Interviewer: What surface does this binder cover?

Designer: A largely helical face of a Streptomyces MBL fold metallo-hydrolase, where hydrophobic side chains lie among charged ones, with loops alongside. All the structures and outcomes we discuss are computed, not measured.

Interviewer: The target sequence is: MVSGLRSLGADPSTIKYVVVTHGHGDHFGGAQYLADRYGARVMMAPADWDLLASTSPANAPTRDLDITDGQKLTLGGTTVTLNHTPGHTPGTVSPLFPARWRGRTHTAMLWGGTNPPAATANKETYLSSALTFASRARRAGVDVELSNHGFADYGLERMEELRSAPNGRENPFVVGTSTAQRFMKIVETMLRGRIAQDQQAATTTATTMAATNAPTAACC

The starting minibinder, of 89 residues, is: MKIKVTFEDVDESDEDEEKLKEEYKYQKRLERLIEFFYNWFKSQPVKIFKDPKDENIIVLAKKLNEKILVYILLDAKTFDILDAGVVEQ

How do they meet?

Designer: The binder's second helix lays Phe36, Phe37, Trp40 and Phe41 against the target, while its strands cover the target helix around Met190 and Gly193.

Interviewer: The first candidate combines Phe36→Asn, Phe41→Tyr and Lys62→Arg. What happens?

Designer: Phe36 starts against target Ala152, and Phe41 against target Met190 and Arg194; Lys62, in strand 2, has no lasting contact. The candidate ranks far worse, with no reliable placement. Making two interface rings more polar may be the cost, but the mutations cannot be separated.

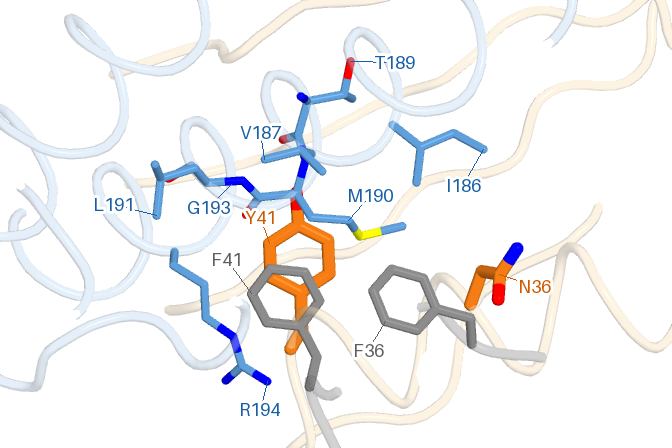
Binder Phe41→Tyr and Phe36→Asn on the earlier pose, with old side chains gray, new ones orange and target residues, including Ile186, Met190 and Arg194, blue. These views use one predicted model apiece and draw its polar contacts as dashes; the discussion ignores those that don't recur across predictions.

Interviewer: What about Asn39→Ile?

Designer: Asn39, in helix 2, grazes target Tyr154. The ranking is about level, so the starting design stays. Isoleucine only brushes target Phe151, probably burying too little surface to matter.

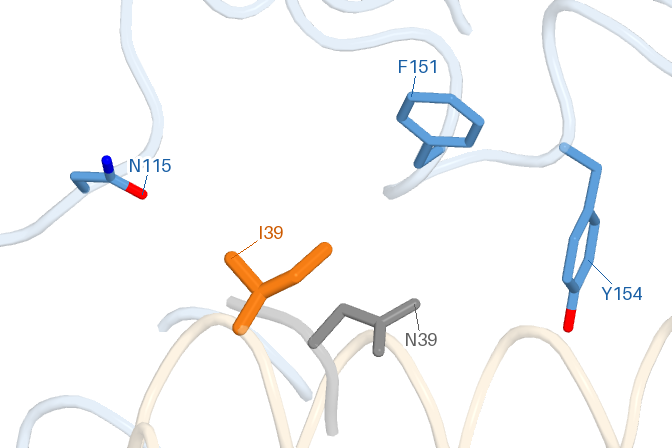
Binder Asn39→Ile near target Asn115, Phe151 and Tyr154.

Interviewer: And Ile34→Val, in the same helix?

Designer: Ile34 has no consistent contact with the target. This candidate comes out far behind in the prediction and lacks a dependable pose. The contacts don't explain it; perhaps the missing methyl group supports the binder's own fold.

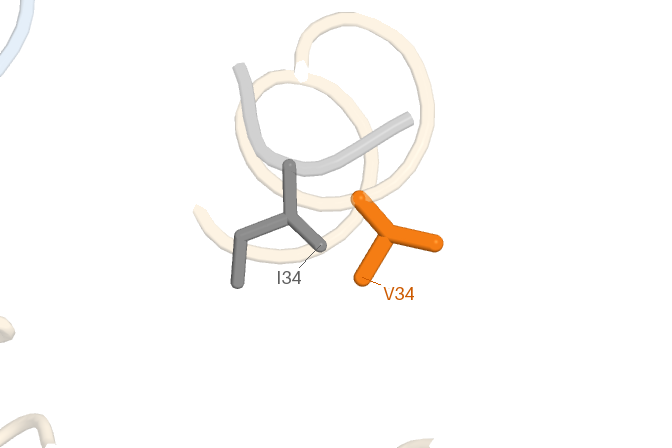
Binder Ile34→Val, with no target residue close enough to draw.

Interviewer: How does Phe36→Met fare?

Designer: It replaces the ring resting on target Ala152, and it ranks worse. Methionine reaches target Thr179 and Phe183, but the binder shifts, its Phe41 leaving target Arg194 and its Val70 leaving target Met190. In this setting, the new packing seems to cost more than it brings.

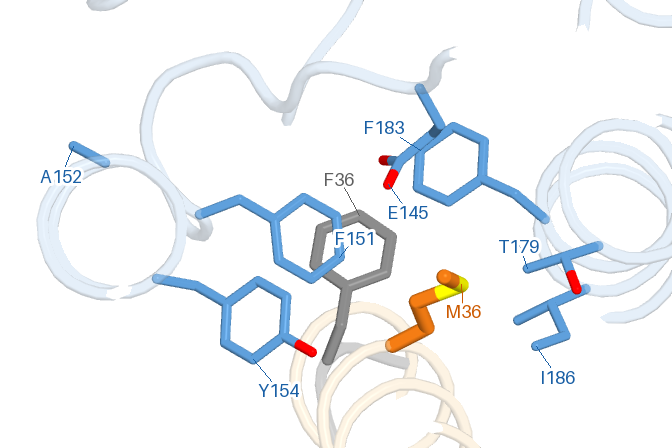
Binder Phe36→Met among target Ala152, Thr179, Phe183 and Ile186.

Interviewer: Next come Glu31→Gln, Trp40→Phe and Ala84→Ser together.

Designer: In helix 2, Glu31 has no regular partner and Trp40 lies against target Pro116 and Tyr126. Ala84, in strand 4, skims target Lys185 and Thr189. The combination ranks better and becomes the best design so far. Phe40 keeps Pro116 and adds target Met190 and Leu191, Ser84 hydrogen-bonds to Thr189, and Gln31 remains unengaged. The smaller ring may sit more snugly, and the hydroxyl suits a threonine, though no single mutation can take the credit.

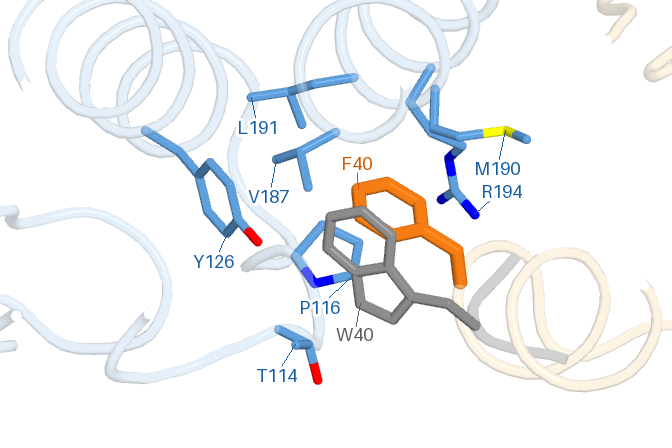
Binder Trp40→Phe among target Pro116, Tyr126, Met190 and Leu191.

Interviewer: From that design, what does Phe36→His do?

Designer: Phe36 now rests on target Ile186. Histidine comes out behind. It meets target Phe183, but the pose moves and binder Ile81 loses its hold on target Arg182 and Ile186. A polar ring probably suits this hydrophobic patch less well.

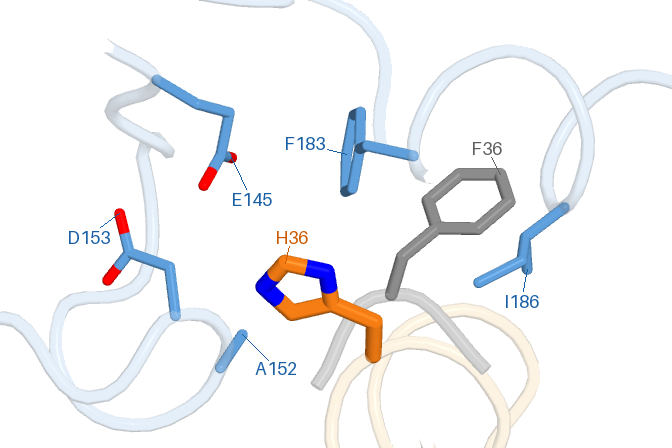
Binder Phe36→His near target Ala152, Phe183 and Ile186, with the old binder overlaid on the new pose.

Interviewer: And Ile81→Lys?

Designer: This loop residue nestles against target Arg182 and Ile186, with a backbone hydrogen bond to Arg182. The candidate ranks far worse, and no convincing pose emerges. Lysine would bring positive charge beside an arginine while removing branched hydrophobic packing, a likely double penalty.

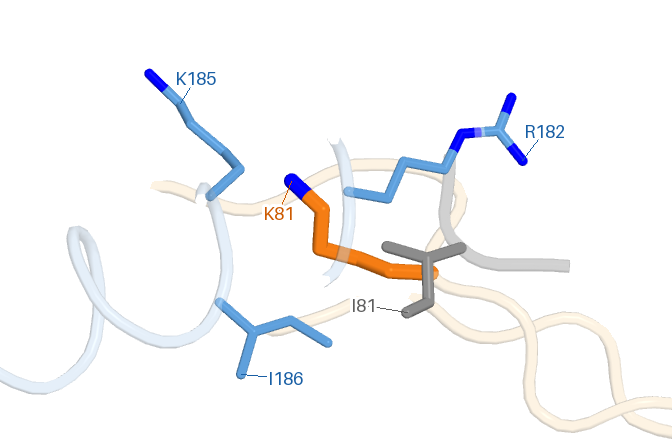
Binder Ile81→Lys beside target Arg182, Lys185 and Ile186.

Interviewer: What of Asp51→Phe?

Designer: Asp51 sits in a loop without a stable target contact. The prediction puts this candidate far behind. Phenylalanine finds no partner either, and binder Phe40 even gains target Val187, so the interface offers no explanation. An exposed aromatic ring might unsettle the loop.

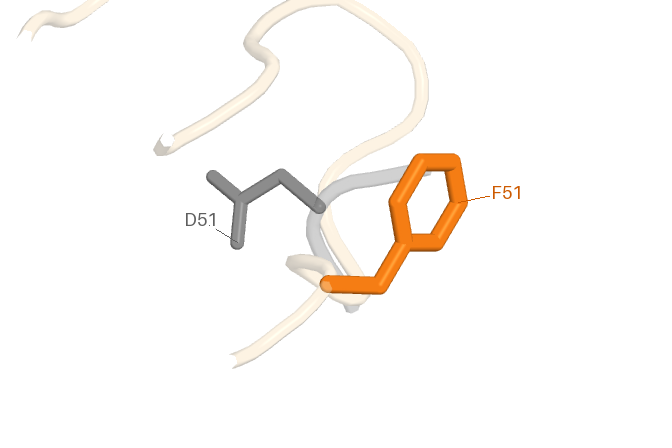
Binder Asp51→Phe, with the old binder overlaid on the new pose and no target residue nearby.

Interviewer: Suppose Leu33→Phe, Phe37→Leu and Leu82→Phe arrive together.

Designer: In helix 2, Leu33 grazes target Ile186 and Phe37 presses on target Met190; Leu82, in strand 4, just reaches target Arg182. The result ranks far worse, with its placement uncertain. All three stay hydrophobic, which suggests that shape matters, without showing where.

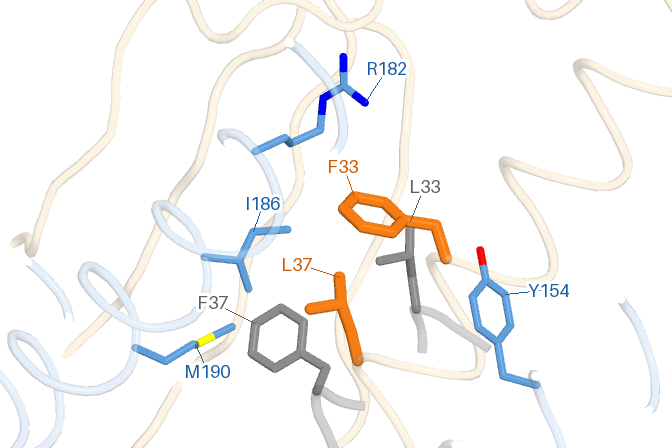
Binder Leu33→Phe and Phe37→Leu near target Arg182, Ile186 and Met190.

Interviewer: And Phe37→Arg with Phe40→Tyr and Glu88→Asp?

Designer: Both rings touch target Met190, Phe40 also meets target Pro116 and Leu191, and Glu88 in strand 4 lies on target Ala196. This set comes out far behind, without a trustworthy pose. Burying a charge or a hydroxyl around Met190 could be costly, although the shorter acid may contribute.

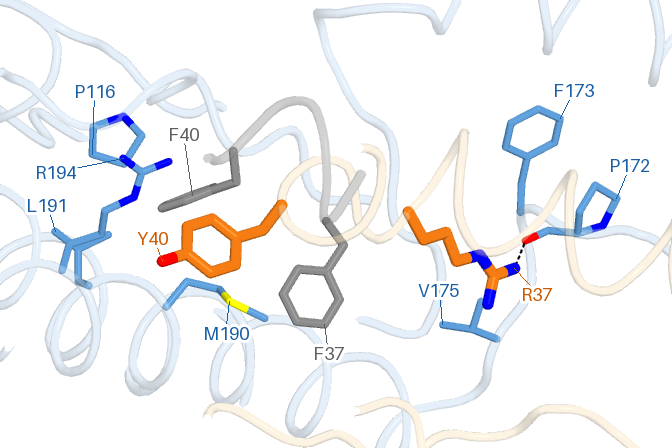
Binder Phe40→Tyr and Phe37→Arg near target Pro116, Met190, Leu191 and Arg194.

Interviewer: What happens with Asn65→Leu?

Designer: Asn65, in strand 2, lightly touches target Gln197 and Gln200. Leucine ranks far worse and leaves the pose unresolved. It cannot hydrogen-bond through its side chain to those glutamines, though such faint contacts hardly explain so large a drop.

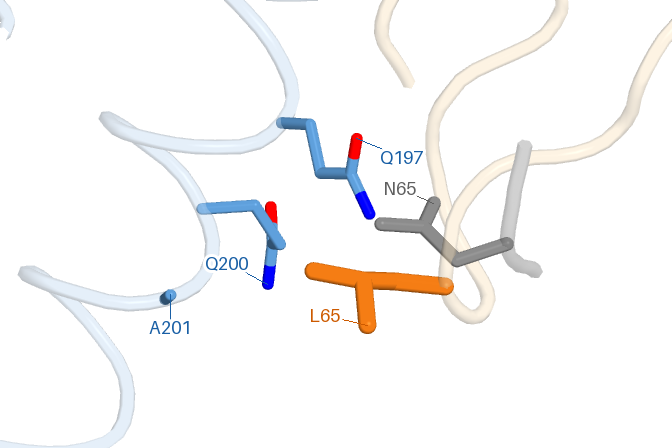
Binder Asn65→Leu beside target Gln197, Gln200 and Ala201.

Interviewer: How about Glu35→Asp, Tyr71→His and Gln89→Leu?

Designer: Glu35 in helix 2 brushes target Phe151, Tyr71 in strand 3 brushes target Thr189, and the terminal Gln89 has no fixed partner. Together they come out far behind. Asp35 hydrogen-bonds to target Tyr154, while the other two contact much as before. However, the binder shifts, parting its Phe40 from target Pro116 and its Ile81 from target Ile186. Those losses may outweigh the gains, and which mutation causes them is unclear.

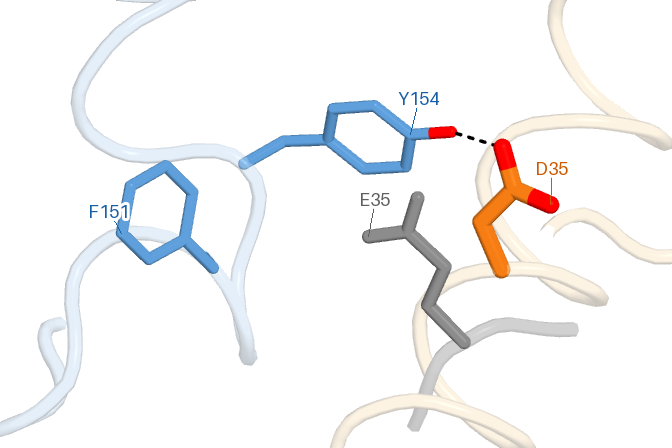
Binder Glu35→Asp beside target Phe151 and Tyr154.

Interviewer: And Val86→Asp?

Designer: From strand 4, Val86 covers target Thr189, Arg192 and Gly193. Aspartate ranks far worse, with no credible placement. Glycine leaves room for a close hydrophobic fit, and a carboxylate there would probably shed water at a cost the nearby arginine cannot repay.

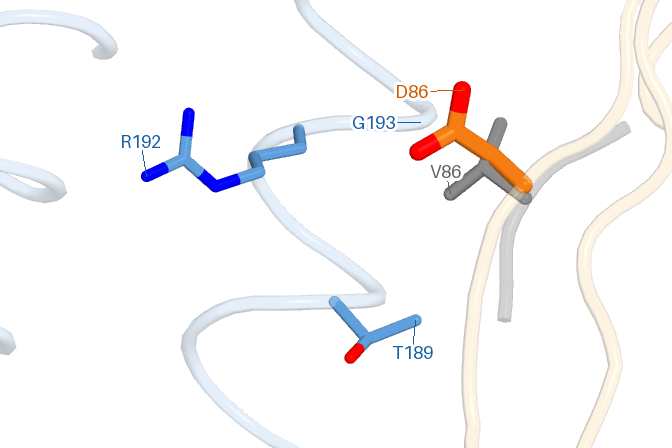
Binder Val86→Asp against target Thr189, Arg192 and Gly193.

Interviewer: What does Phe36→Met do in the design carrying Gln31, Phe40 and Ser84?

Designer: Here the outgoing ring touches target Ile186. Methionine comes out ahead and is carried forward. It contacts target Phe183, Ile186 and Val187, while binder Arg32 gains a salt bridge to target Glu145. Since this mutation ranks worse in the starting design, its value depends on context; perhaps the smaller residue at 40, one turn away, lets the flexible chain settle.

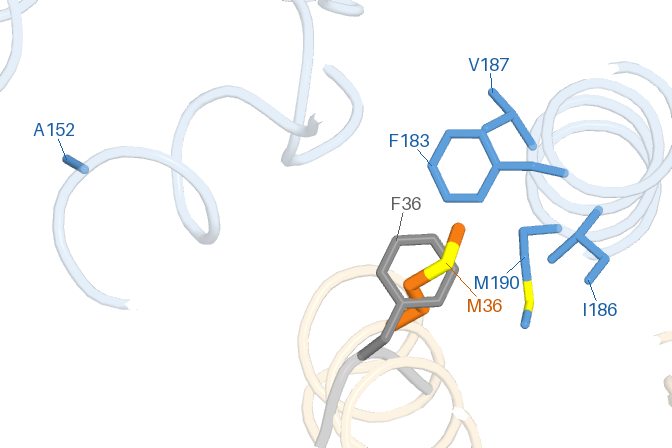
Binder Phe36→Met among target Phe183, Ile186 and Val187.

Interviewer: And Asn39→Ile on top of that?

Designer: Asn39 now skims target Asn115 and Pro116. The candidate ranks better, making it the best design so far. Isoleucine fits against target Thr114, Asn115 and Phe151, and binder Phe40 also picks up Thr114. The intervening mutations apparently position a previously neutral substitution where it can bury useful surface.

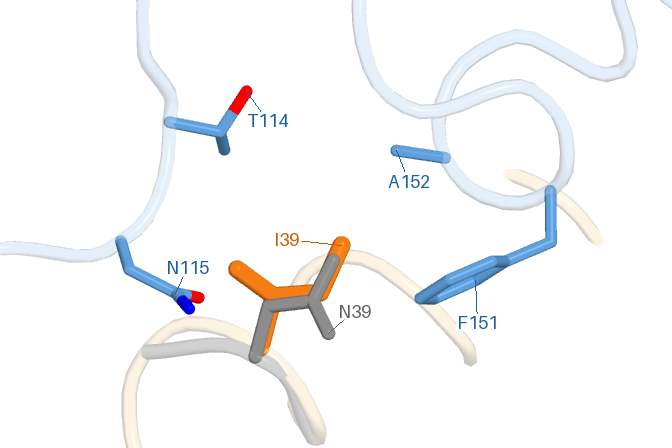
Binder Asn39→Ile among target Thr114, Asn115 and Phe151.

Interviewer: What about Asp80→Asn?

Designer: Asp80 is a loop residue with no persistent target contact. The amide ranks worse. It grazes target Ser178 and Arg182, while binder Val86 loses target Thr189. Removing a negative charge near Arg182 might weaken a longer-range attraction, but that is tentative.

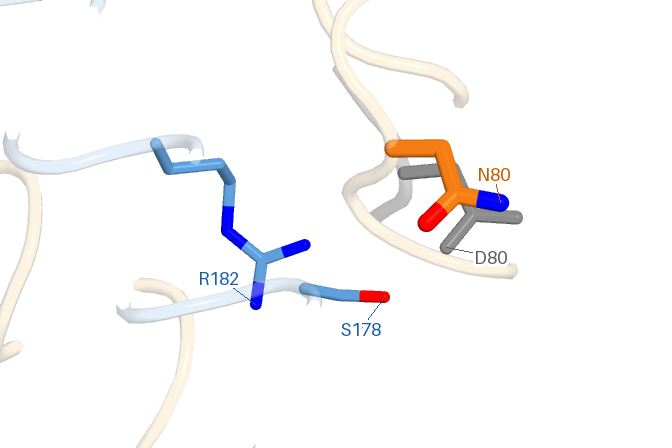
Binder Asp80→Asn near target Ser178 and Arg182, with the old binder overlaid on the new pose.

Interviewer: And Glu35→Pro?

Designer: Glu35 now lies along target Phe151 and Tyr154, hydrogen-bonding to the tyrosine. Proline comes out far behind in the prediction. It still touches Tyr154 but loses the bond, and binder Ile39, Ile81 and Val86 each give up some packing. Lacking a backbone amide hydrogen, proline probably also distorts helix 2.

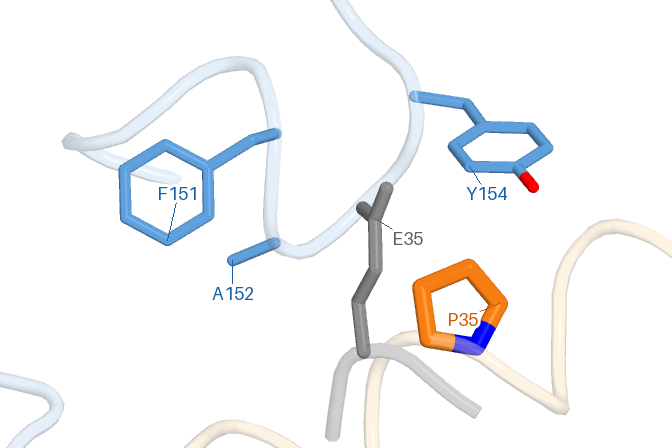
Binder Glu35→Pro beside target Phe151, Ala152 and Tyr154.

Interviewer: Which design is best overall?

Designer: The one carrying Glu31→Gln, Phe36→Met, Asn39→Ile, Trp40→Phe and Ala84→Ser. It ranks far better than the start, and its interface is predicted with confidence. Its sequence is: MKIKVTFEDVDESDEDEEKLKEEYKYQKRLQRLIEMFYIFFKSQPVKIFKDPKDENIIVLAKKLNEKILVYILLDAKTFDILDSGVVEQ

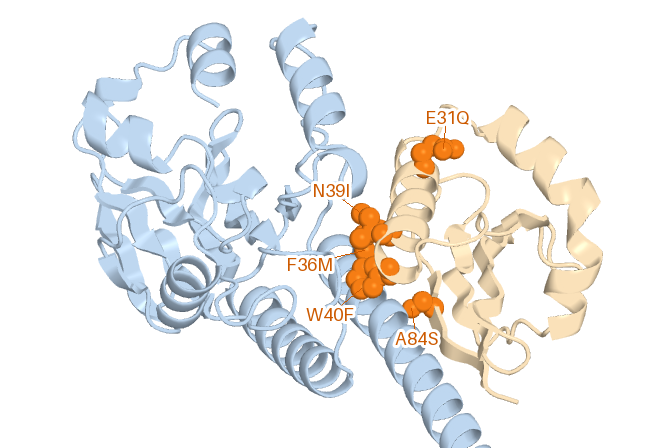
The whole final complex, with the target pale blue, the binder pale orange and side chains that differ from the start as orange spheres.

Interviewer: So what does this target want from a binder?

Designer: The predictions favor a closely fitted hydrophobic face on helix 2. Binder Phe37, Phe40 and Phe41 gather around target Met190, with Phe40 extending to target Pro116 and Leu191. Flexible Met36 suits target Phe183, and branched Ile39 suits target Thr114 and Phe151, although both help only after other mutations are in place. At the polar edge, binder Glu35 hydrogen-bonds to target Tyr154, and binder Lys28 and Arg32 pair with target Glu161 and Glu145.

Along the target helix, they favor hydrophobic binder Ile81 against Arg182 and Ile186, a small hydroxyl at binder position 84 facing Thr189, and compact binder Val86 over Gly193. They disfavor lysine at binder position 81, aspartate at 86, polar replacements in the hydrophobic face and proline within the helix. Binder Ile34, Asp51, Asn65 and Asp80 also merit keeping, since little contact with the target does not make a position free to change.